# Designing a minibinder against a YbjN domain-containing protein

The surface covered by the binder consisted of several short stretches of β-strand, the loops beside them and a tryptophan-bearing tail. It belonged to the target, a YbjN domain-containing protein from Corynebacterium phocae. All structures and outcomes described here were computed, and none was verified by experiment.

Target sequence: MEGNCMTVPEFFSIDRVAAYFDRQDYNYLTDNDGDIHINFDGISFLLLSTGQIREILAIRAQWDKKAPIEARGTLFEFINKWHSEKLFPKADLQVNDEGKLEVGCEVNTDLEHGVTDQQLELLVDCAITTSLSFFTELNNLDLPAPEEPKKSPWWR

Starting binder, 78 residues: PRELLMEAKTKFGHIVRLYRLGEDRYEVVLDGEVFRANAEELMRQFRDDDVAARLIREYGFTPQLLFVILDFIFRRLR

Folding the sequences together gives this model.
């Protein structure tokens, strides 16, 4: 019955996301820019406020693997199909300095006019859940043989 | 003076902080204990099974928090 205090939108701040994670007893860290780092299912998430007046909640995630350049066409097709069929997240494909493919995604929400705690919690949960679904489907792709063996499991 | 880089709270309520002391010189503070090292040594310590087990058992770290700290060190400190 906590909806009474939740029916009035309040100014957004990234600290309110940290407060949500505290209420859920989730473990996260805060860096010196005030951004939140948290891990779900082996995927690292970065949550921050951005925009001219810090009104945008940005939730970014990065694939824990890298793909060989030969996978580029398959990844383009996968990402394009994802975007055509799903609302979230927005995915990107980048070539790093080693010539390998890195995949990331993000969900950005403009909260300039405020947000209730219930709405904020739902936005965060949805962004995390849909991002994890994206990486699950990405991991199911039949990609060219990985160039990096899974012998460095310290981050897995 | 040292620069605070990150802070986290464990599920037992302990606070871990990472500071930069200089070029590739860092300090981790946990409940009064201080460990100074470069980024490579920090990674080695947090990856060590005995260290991780003690942090989990005695301080209330979770494997997820340890991963986030290691990932932060790897991606941001190098």
């Amino acid at each position: 019955m906590e909806g009474n205090c939740m029916t009035v939108p309040e100014f957004f701040s990234i600290d309110r996301v940290a407060a949500y994670f505290d209420r859920q007893d989730y473990n996260y860290l805060t860096d010196n820019d005030g951004d939140i780092h948290i891990n779900f299912d082996g995927i690292s998430f970065l949550l921050l406020s951005t925009g001219q007046i810090r009104e945008i909640l940005a939730i970014r995630a990065q694939w824990d693997k890298k793909a060989p350049i030969e996978a580029r066409g398959t990844l383009f097709e996968f990402i394009n199909k994802w975007h055509s069929e799903k609302l979230f997240p927005k995915a990107d494909l980048q070539v790093n300095d080693e010539g390998k493919l890195e995949v990331g995604c993000e969900v950005n929400t403009d909260l300039e006019h405020g947000v209730t705690d219930q709405q904020l919690e739902l936005l965060v949960d949805c962004a995390i859940t849909t991002s994890l679904s994206f990486f699950t489907e990405l991991n199911n792709l039949d990609l060219p043989a990985p160039e990096e063996p899974k012998k460095s499991p310290w981050w897995r | 003076p040292r620069e605070l880089l990150m802070e986290a709270k464990t599920k037992f309520g302990h606070i871990v902080r990472l500071y930069r002391l200089g070029e590739d010189r860092y300090e981790v503070v946990l409940d009064g204990e201080v460990f100074r090292a470069n980024a490579e040594e920090l990674m080695r310590q947090f990856r060590d099974d005995d260290v991780a087990a003690r942090l989990i058992r005695e301080y209330g770290f979770t494997p997820q928090l340890l991963f986030v700290i290691l990932d932060f060190i790897f991606r941001r400190l190098r």

At the outset, the binder's first strand paired with the backbone of target T30 and N32. Its third helix lay across target N27, L29, H37, I38 and N39, and its first and third helices reached W154 and W155 in the tail. Each candidate was made from the best design so far and compared with it. All replacements were in the binder.

1. The combination L65→F, F67→E and V68→N was predicted to be severely damaging. In the third helix, L65 had rested on target N27, F67 on N39 and W155, and V68 on L29, H37, I38 and N39. No reliable binding arrangement emerged afterwards. Putting two polar side chains on this greasy face may have been costly, but the replacements could not be judged separately.

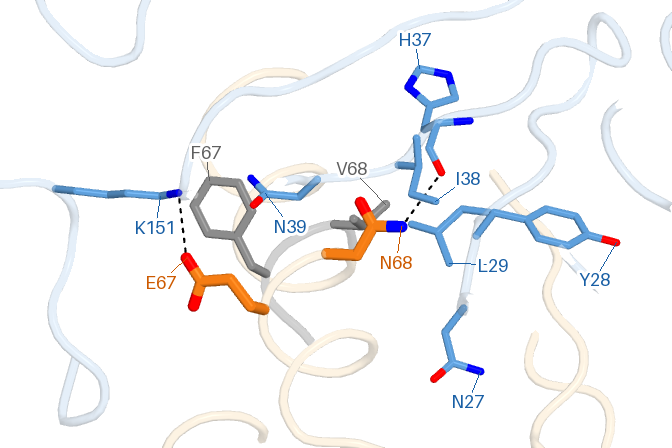
V68→N and F67→E near target L29, H37, I38 and N39, with old side chains in gray, new ones in orange and target residues in blue. Dashes in these pictures mark polar contacts in a single prediction; the text goes by what most predictions agree on, which may be fewer bonds.

2. With L5→R, Q64→T and L70→F, predicted affinity fell sharply. Binder L5 had made a backbone hydrogen bond to target N32, while in the third helix Q64 had grazed N39 and L70 had lain against W154. The candidate could not be placed with confidence. Three separate regions had been altered, so the cause remained open.

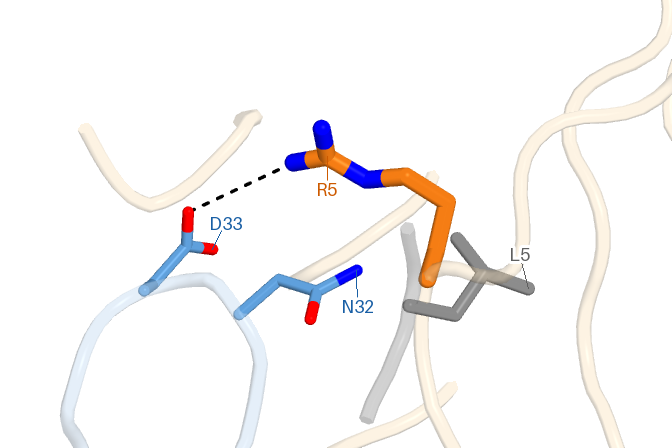
L5→R beside target N32 and D33.

3. D49→E, in the second helix, was predicted to be tolerated, with no clear gain. The aspartate had lacked any steady contact, and the glutamate only brushed target P153. The same charge on a slightly longer side chain apparently mattered little, and it was not kept.

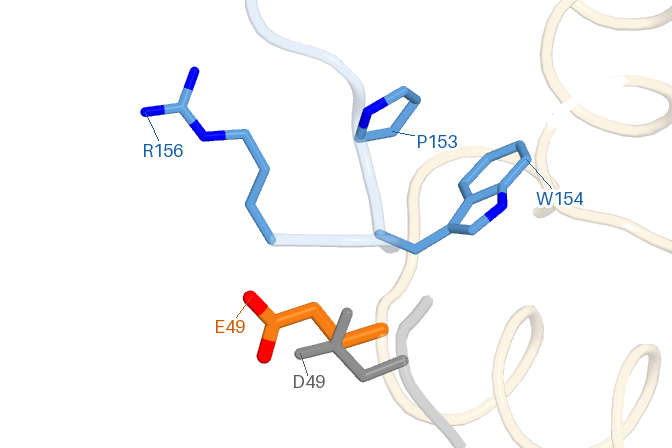
D49→E near target P153, W154 and R156.

4. R47→I, in the first helix, underperformed badly in silico. The arginine had leaned on target W154, and without it the binder's position became uncertain. Arginine's long, flat-tipped cationic side chain suits an aromatic ring, and a short, branched isoleucine probably could not offer the same reach or chemistry.

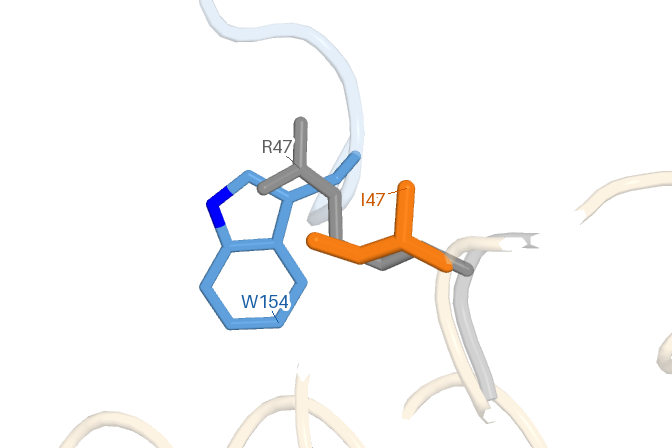
R47→I near target W154, with the candidate overlaid on the earlier pose.

5. P63→G was predicted to be advantageous and gave a new best design so far. Neither residue, at the start of the third helix, touched the target steadily. The neighbouring Q64, however, now packed against target N27 and hydrogen-bonded to the backbone of N27 and N39, while binder V68 lost its contact with N39. Exchanging rigid proline for flexible glycine may have let the end of the helix settle differently.

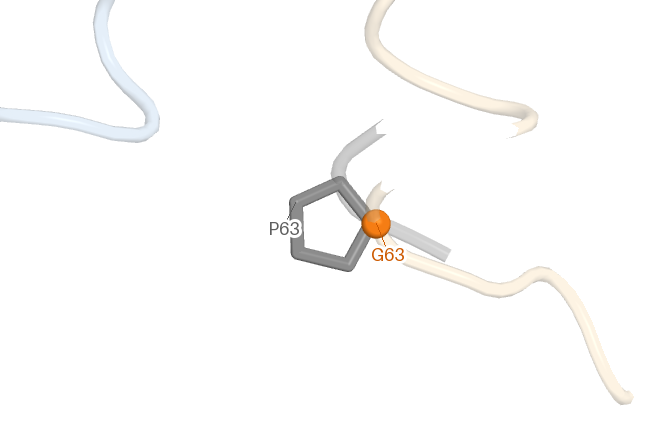
P63→G, with no target residue close enough to be drawn.

6. Together, E7→G, R47→K and R78→Y were far inferior by the score. Binder E7 had paired with the backbone of target T30, R47 had by then been resting on P153, and the terminal R78 had made no lasting contact. No trustworthy complex was obtained. Glycine tends to weaken strands, and lysine lacks arginine's flat tip, but neither explanation was tested alone.

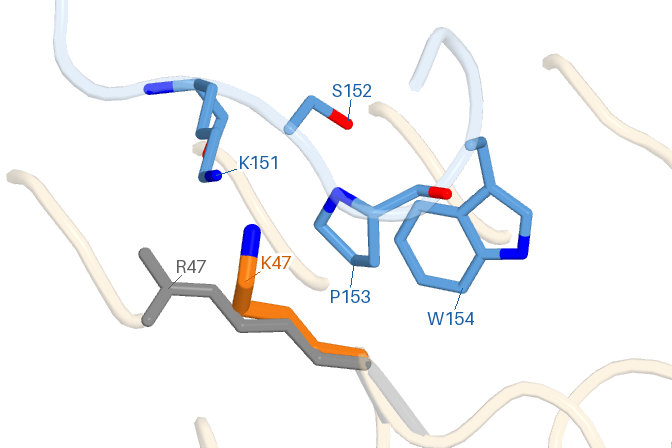
R47→K near target K151 to W154, superimposed on the earlier pose.

7. E7→K left predicted affinity about level and was not adopted. The lysine made the same backbone hydrogen bond to target T30 as the glutamate had. A contact through the main chain can survive a reversal of side-chain charge, which likely explained the indifference.

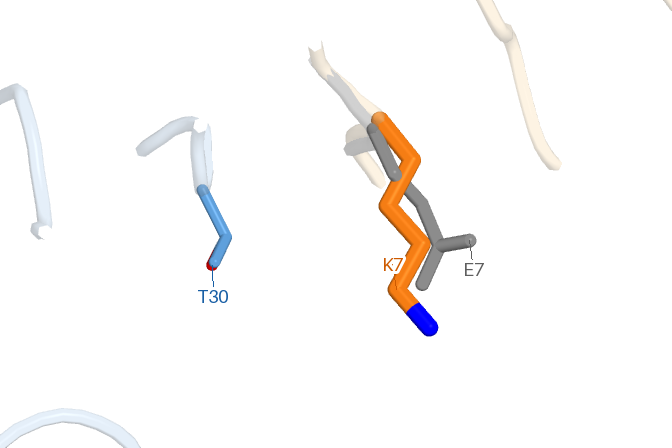
E7→K beside target T30.

8. M6→Y was expected to hurt greatly. The methionine, in the first strand, had packed against target L29, whereas the tyrosine candidate found no well-defined position. A slim, flexible side chain can mould itself around a leucine, and a rigid ring was probably too bulky for the space.

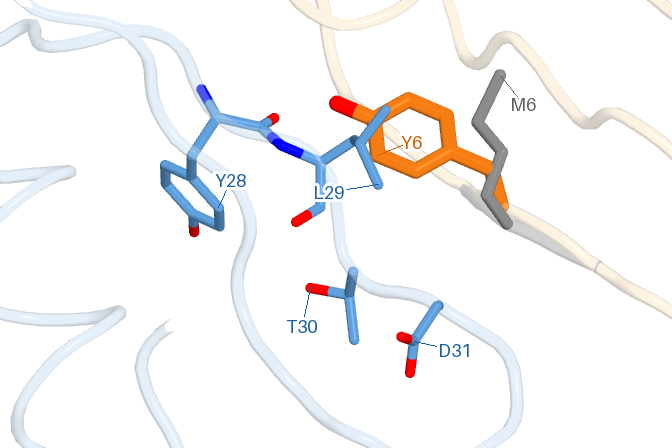
M6→Y near target Y28 to D31, laid onto the earlier pose.

9. Predicted affinity also dropped steeply with A8→Y. Two positions along the strand, and so on the same face, the alanine had likewise touched target L29. The model lost confidence in the complex, plausibly because a tyrosine could not fit where a methyl group had sat.

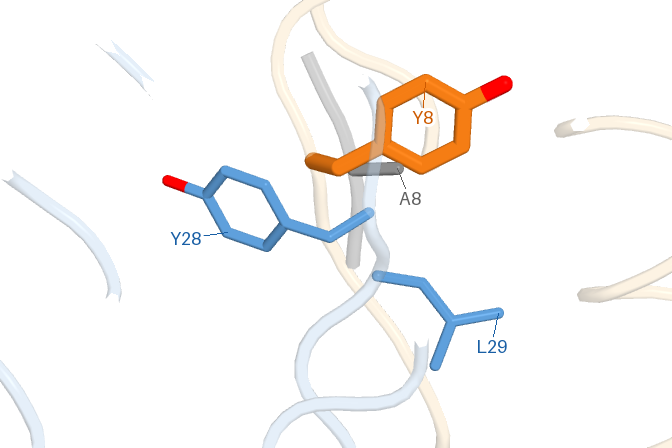
A8→Y near target Y28 and L29, overlaid on the earlier pose.

10. Q64→S proved far inferior by the score. From the third helix, the glutamine had packed on target N27 and bridged the backbone of N27 and N39. With serine, no dependable arrangement remained. Glutamine's amide can donate and accept hydrogen bonds at some distance from the helix, and serine was presumably too short to span the gap.

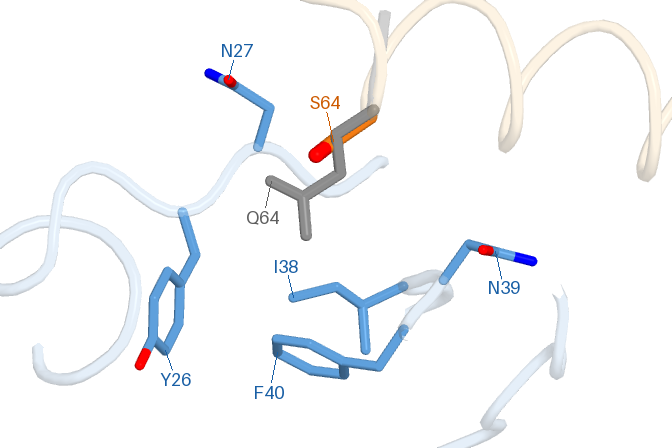
Q64→S near target N27, I38 and N39, superimposed on the earlier pose.

11. F67→M outperformed the best design so far in silico and took its place. The phenylalanine had touched target N39, G42 and W155, while the methionine kept only N39. Binder R47 also lost its contact with P153. These losses did not explain the gain, although a flexible nonpolar chain may have fitted more comfortably than a ring.

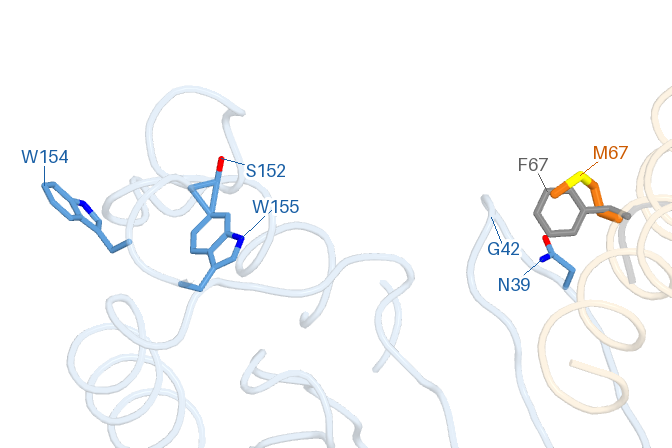
F67→M among target N39, G42, W154 and W155.

12. F72→A was predicted to be highly damaging. The phenylalanine, in the third helix, had covered target L29, D31 and H37, and the binder could not be positioned reliably without it. Trimming the ring to a methyl group probably removed a central piece of the packing.

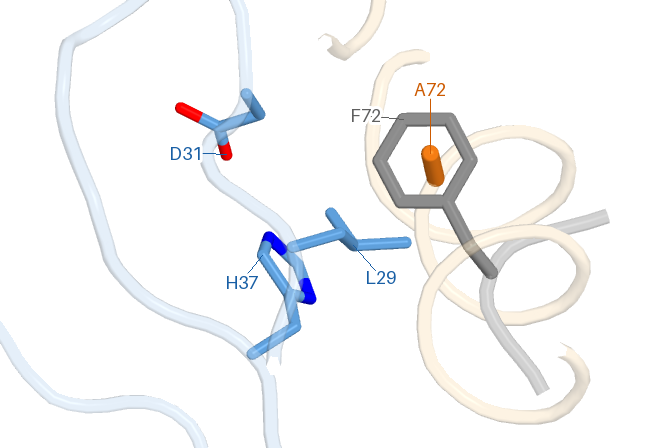
F72→A near target L29, D31 and H37, laid onto the earlier pose.

13. A candidate carrying L4→N, M6→Y and L65→R underperformed by a wide margin in silico. Binder L4 had formed a backbone hydrogen bond with target N32, M6 had met L29, and L65 had met N27. No credible complex resulted. M6→Y had been enough to do this in candidate 8, so little could be learned about the other two replacements.

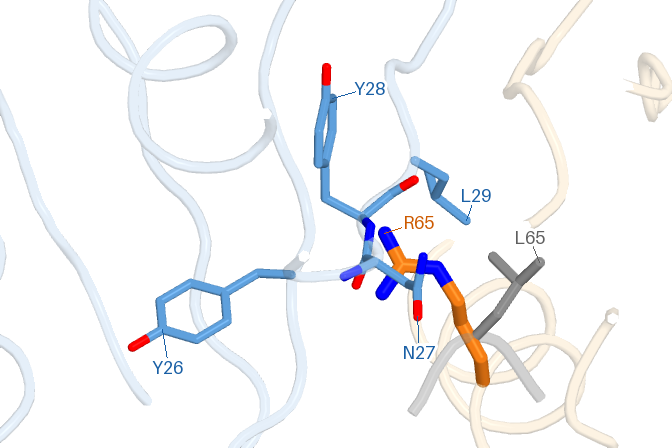
L65→R near target Y26 to L29, overlaid on the earlier pose.

14. With E7→K, N38→S and V68→A, predicted affinity rose greatly, and all three were carried forward. Position 7 kept its backbone bond to target T30, and binder position 38, in a loop, had no steady contact before or after. V68 had pressed on target L29, H37 and I38, whereas alanine only skimmed these and N39. The smaller residue may have eased crowding under the helix. E7→K had been neutral earlier, but the other two were never separated, so the credit remained uncertain.

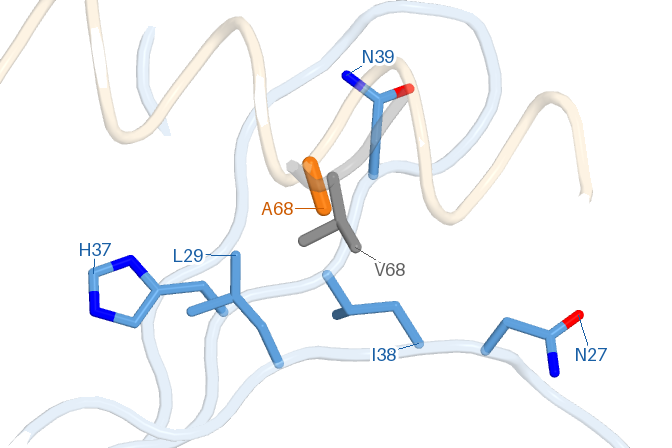
V68→A facing target L29, H37, I38 and N39.

15. A68→L, D71→A and R76→I, all in the third helix, were expected to hurt considerably. The leucine packed against target Y28, H37, I38 and N39, where alanine had made only light contact, and binder L65 gained a contact with N27. However, D71's hydrogen bond to target N39 and packing on S44 vanished, as did R76's salt bridge to D31. Binder Q64 also lost its bonds to the target backbone and its contact with I38. The added nonpolar contact seemed not to repay these losses, though no single replacement could be blamed.

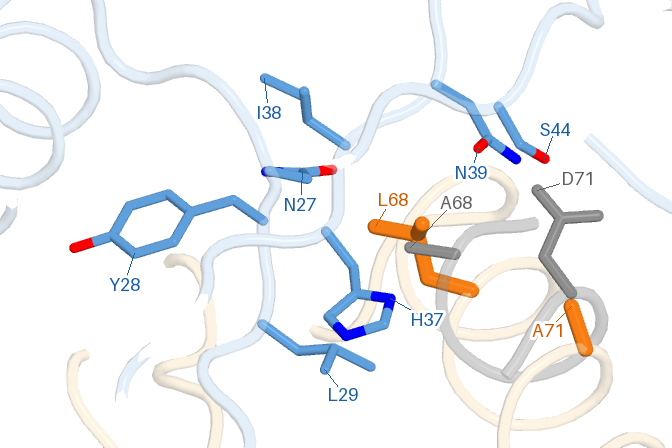
A68→L and D71→A near target Y28, H37, I38, N39 and S44.

16. The pair L4→F and D49→E was superior by the score and became the best design so far. In the first strand, the phenylalanine kept the backbone bond to target N32 and added packing against that residue. The glutamate lay against W154, which the aspartate had only grazed, and binder R47 gained a hydrogen bond to the backbone of target K151. Either added contact could have contributed.

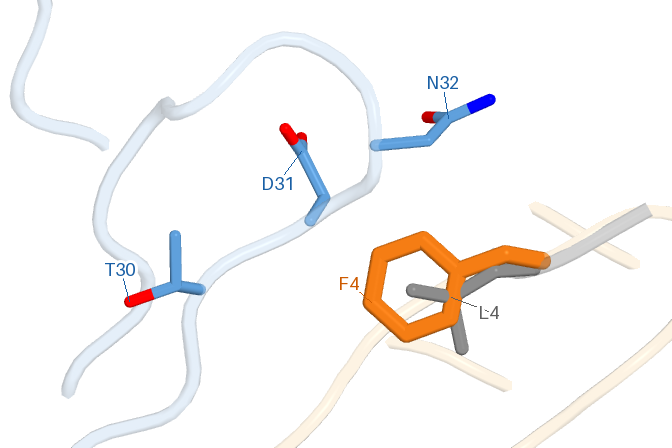
L4→F beside target T30, D31 and N32.

17. The reversal E49→D was predicted to be tolerated, with essentially no change, so glutamate stayed. The aspartate still packed on target W154 and also hydrogen-bonded to it. Together with candidate 3, this suggested that either acid would serve, and that L4→F was the likelier source of the preceding gain.

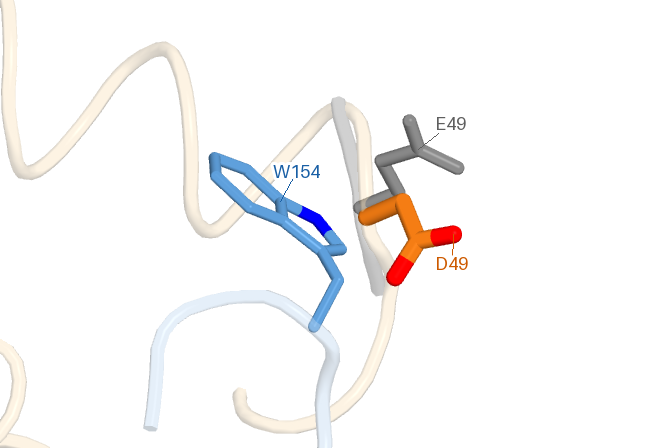
E49→D beside target W154.

Candidate 16 was the best design overall, far superior to the start by the score and with a confidently modelled interface. It carried L4→F, E7→K, N38→S, D49→E, P63→G, F67→M and V68→A.

Final binder: PREFLMKAKTKFGHIVRLYRLGEDRYEVVLDGEVFRASAEELMRQFRDEDVAARLIREYGFTGQLLMAILDFIFRRLR

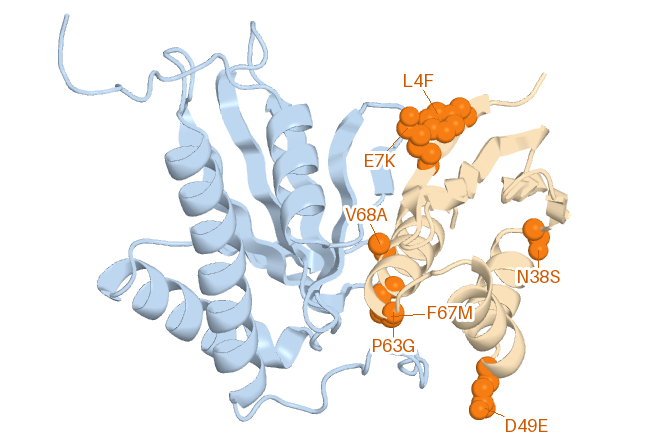
The final complex, with the target in pale blue, the binder in pale orange and side chains that differed from the start as orange spheres.

Taken together, the predictions favored a binder strand paired with the backbone of target T30 and N32. Along it they favored a flexible methionine at 6 and a small alanine at 8 against target L29, and probably an aromatic ring at 4. Position 7 accepted either charge.

In the third helix, they favored glycine at 63, a long amide at 64 to reach the backbone of target N27 and N39, methionine at 67 and a large aromatic at 72 over L29 and H37. Alanine at 68, aspartate at 71 near target N39 and K150, and arginine at 76 opposite D31 were supported only by combined replacements. Toward the tail, arginine was preferred at 47 and either acid served at 49, while binder A52, I56, L66, M67 and L70 provided a nonpolar bed for target W155. The changes to avoid, according to the model, were tyrosine at 6 or 8 and shortening of R47, Q64 or F72.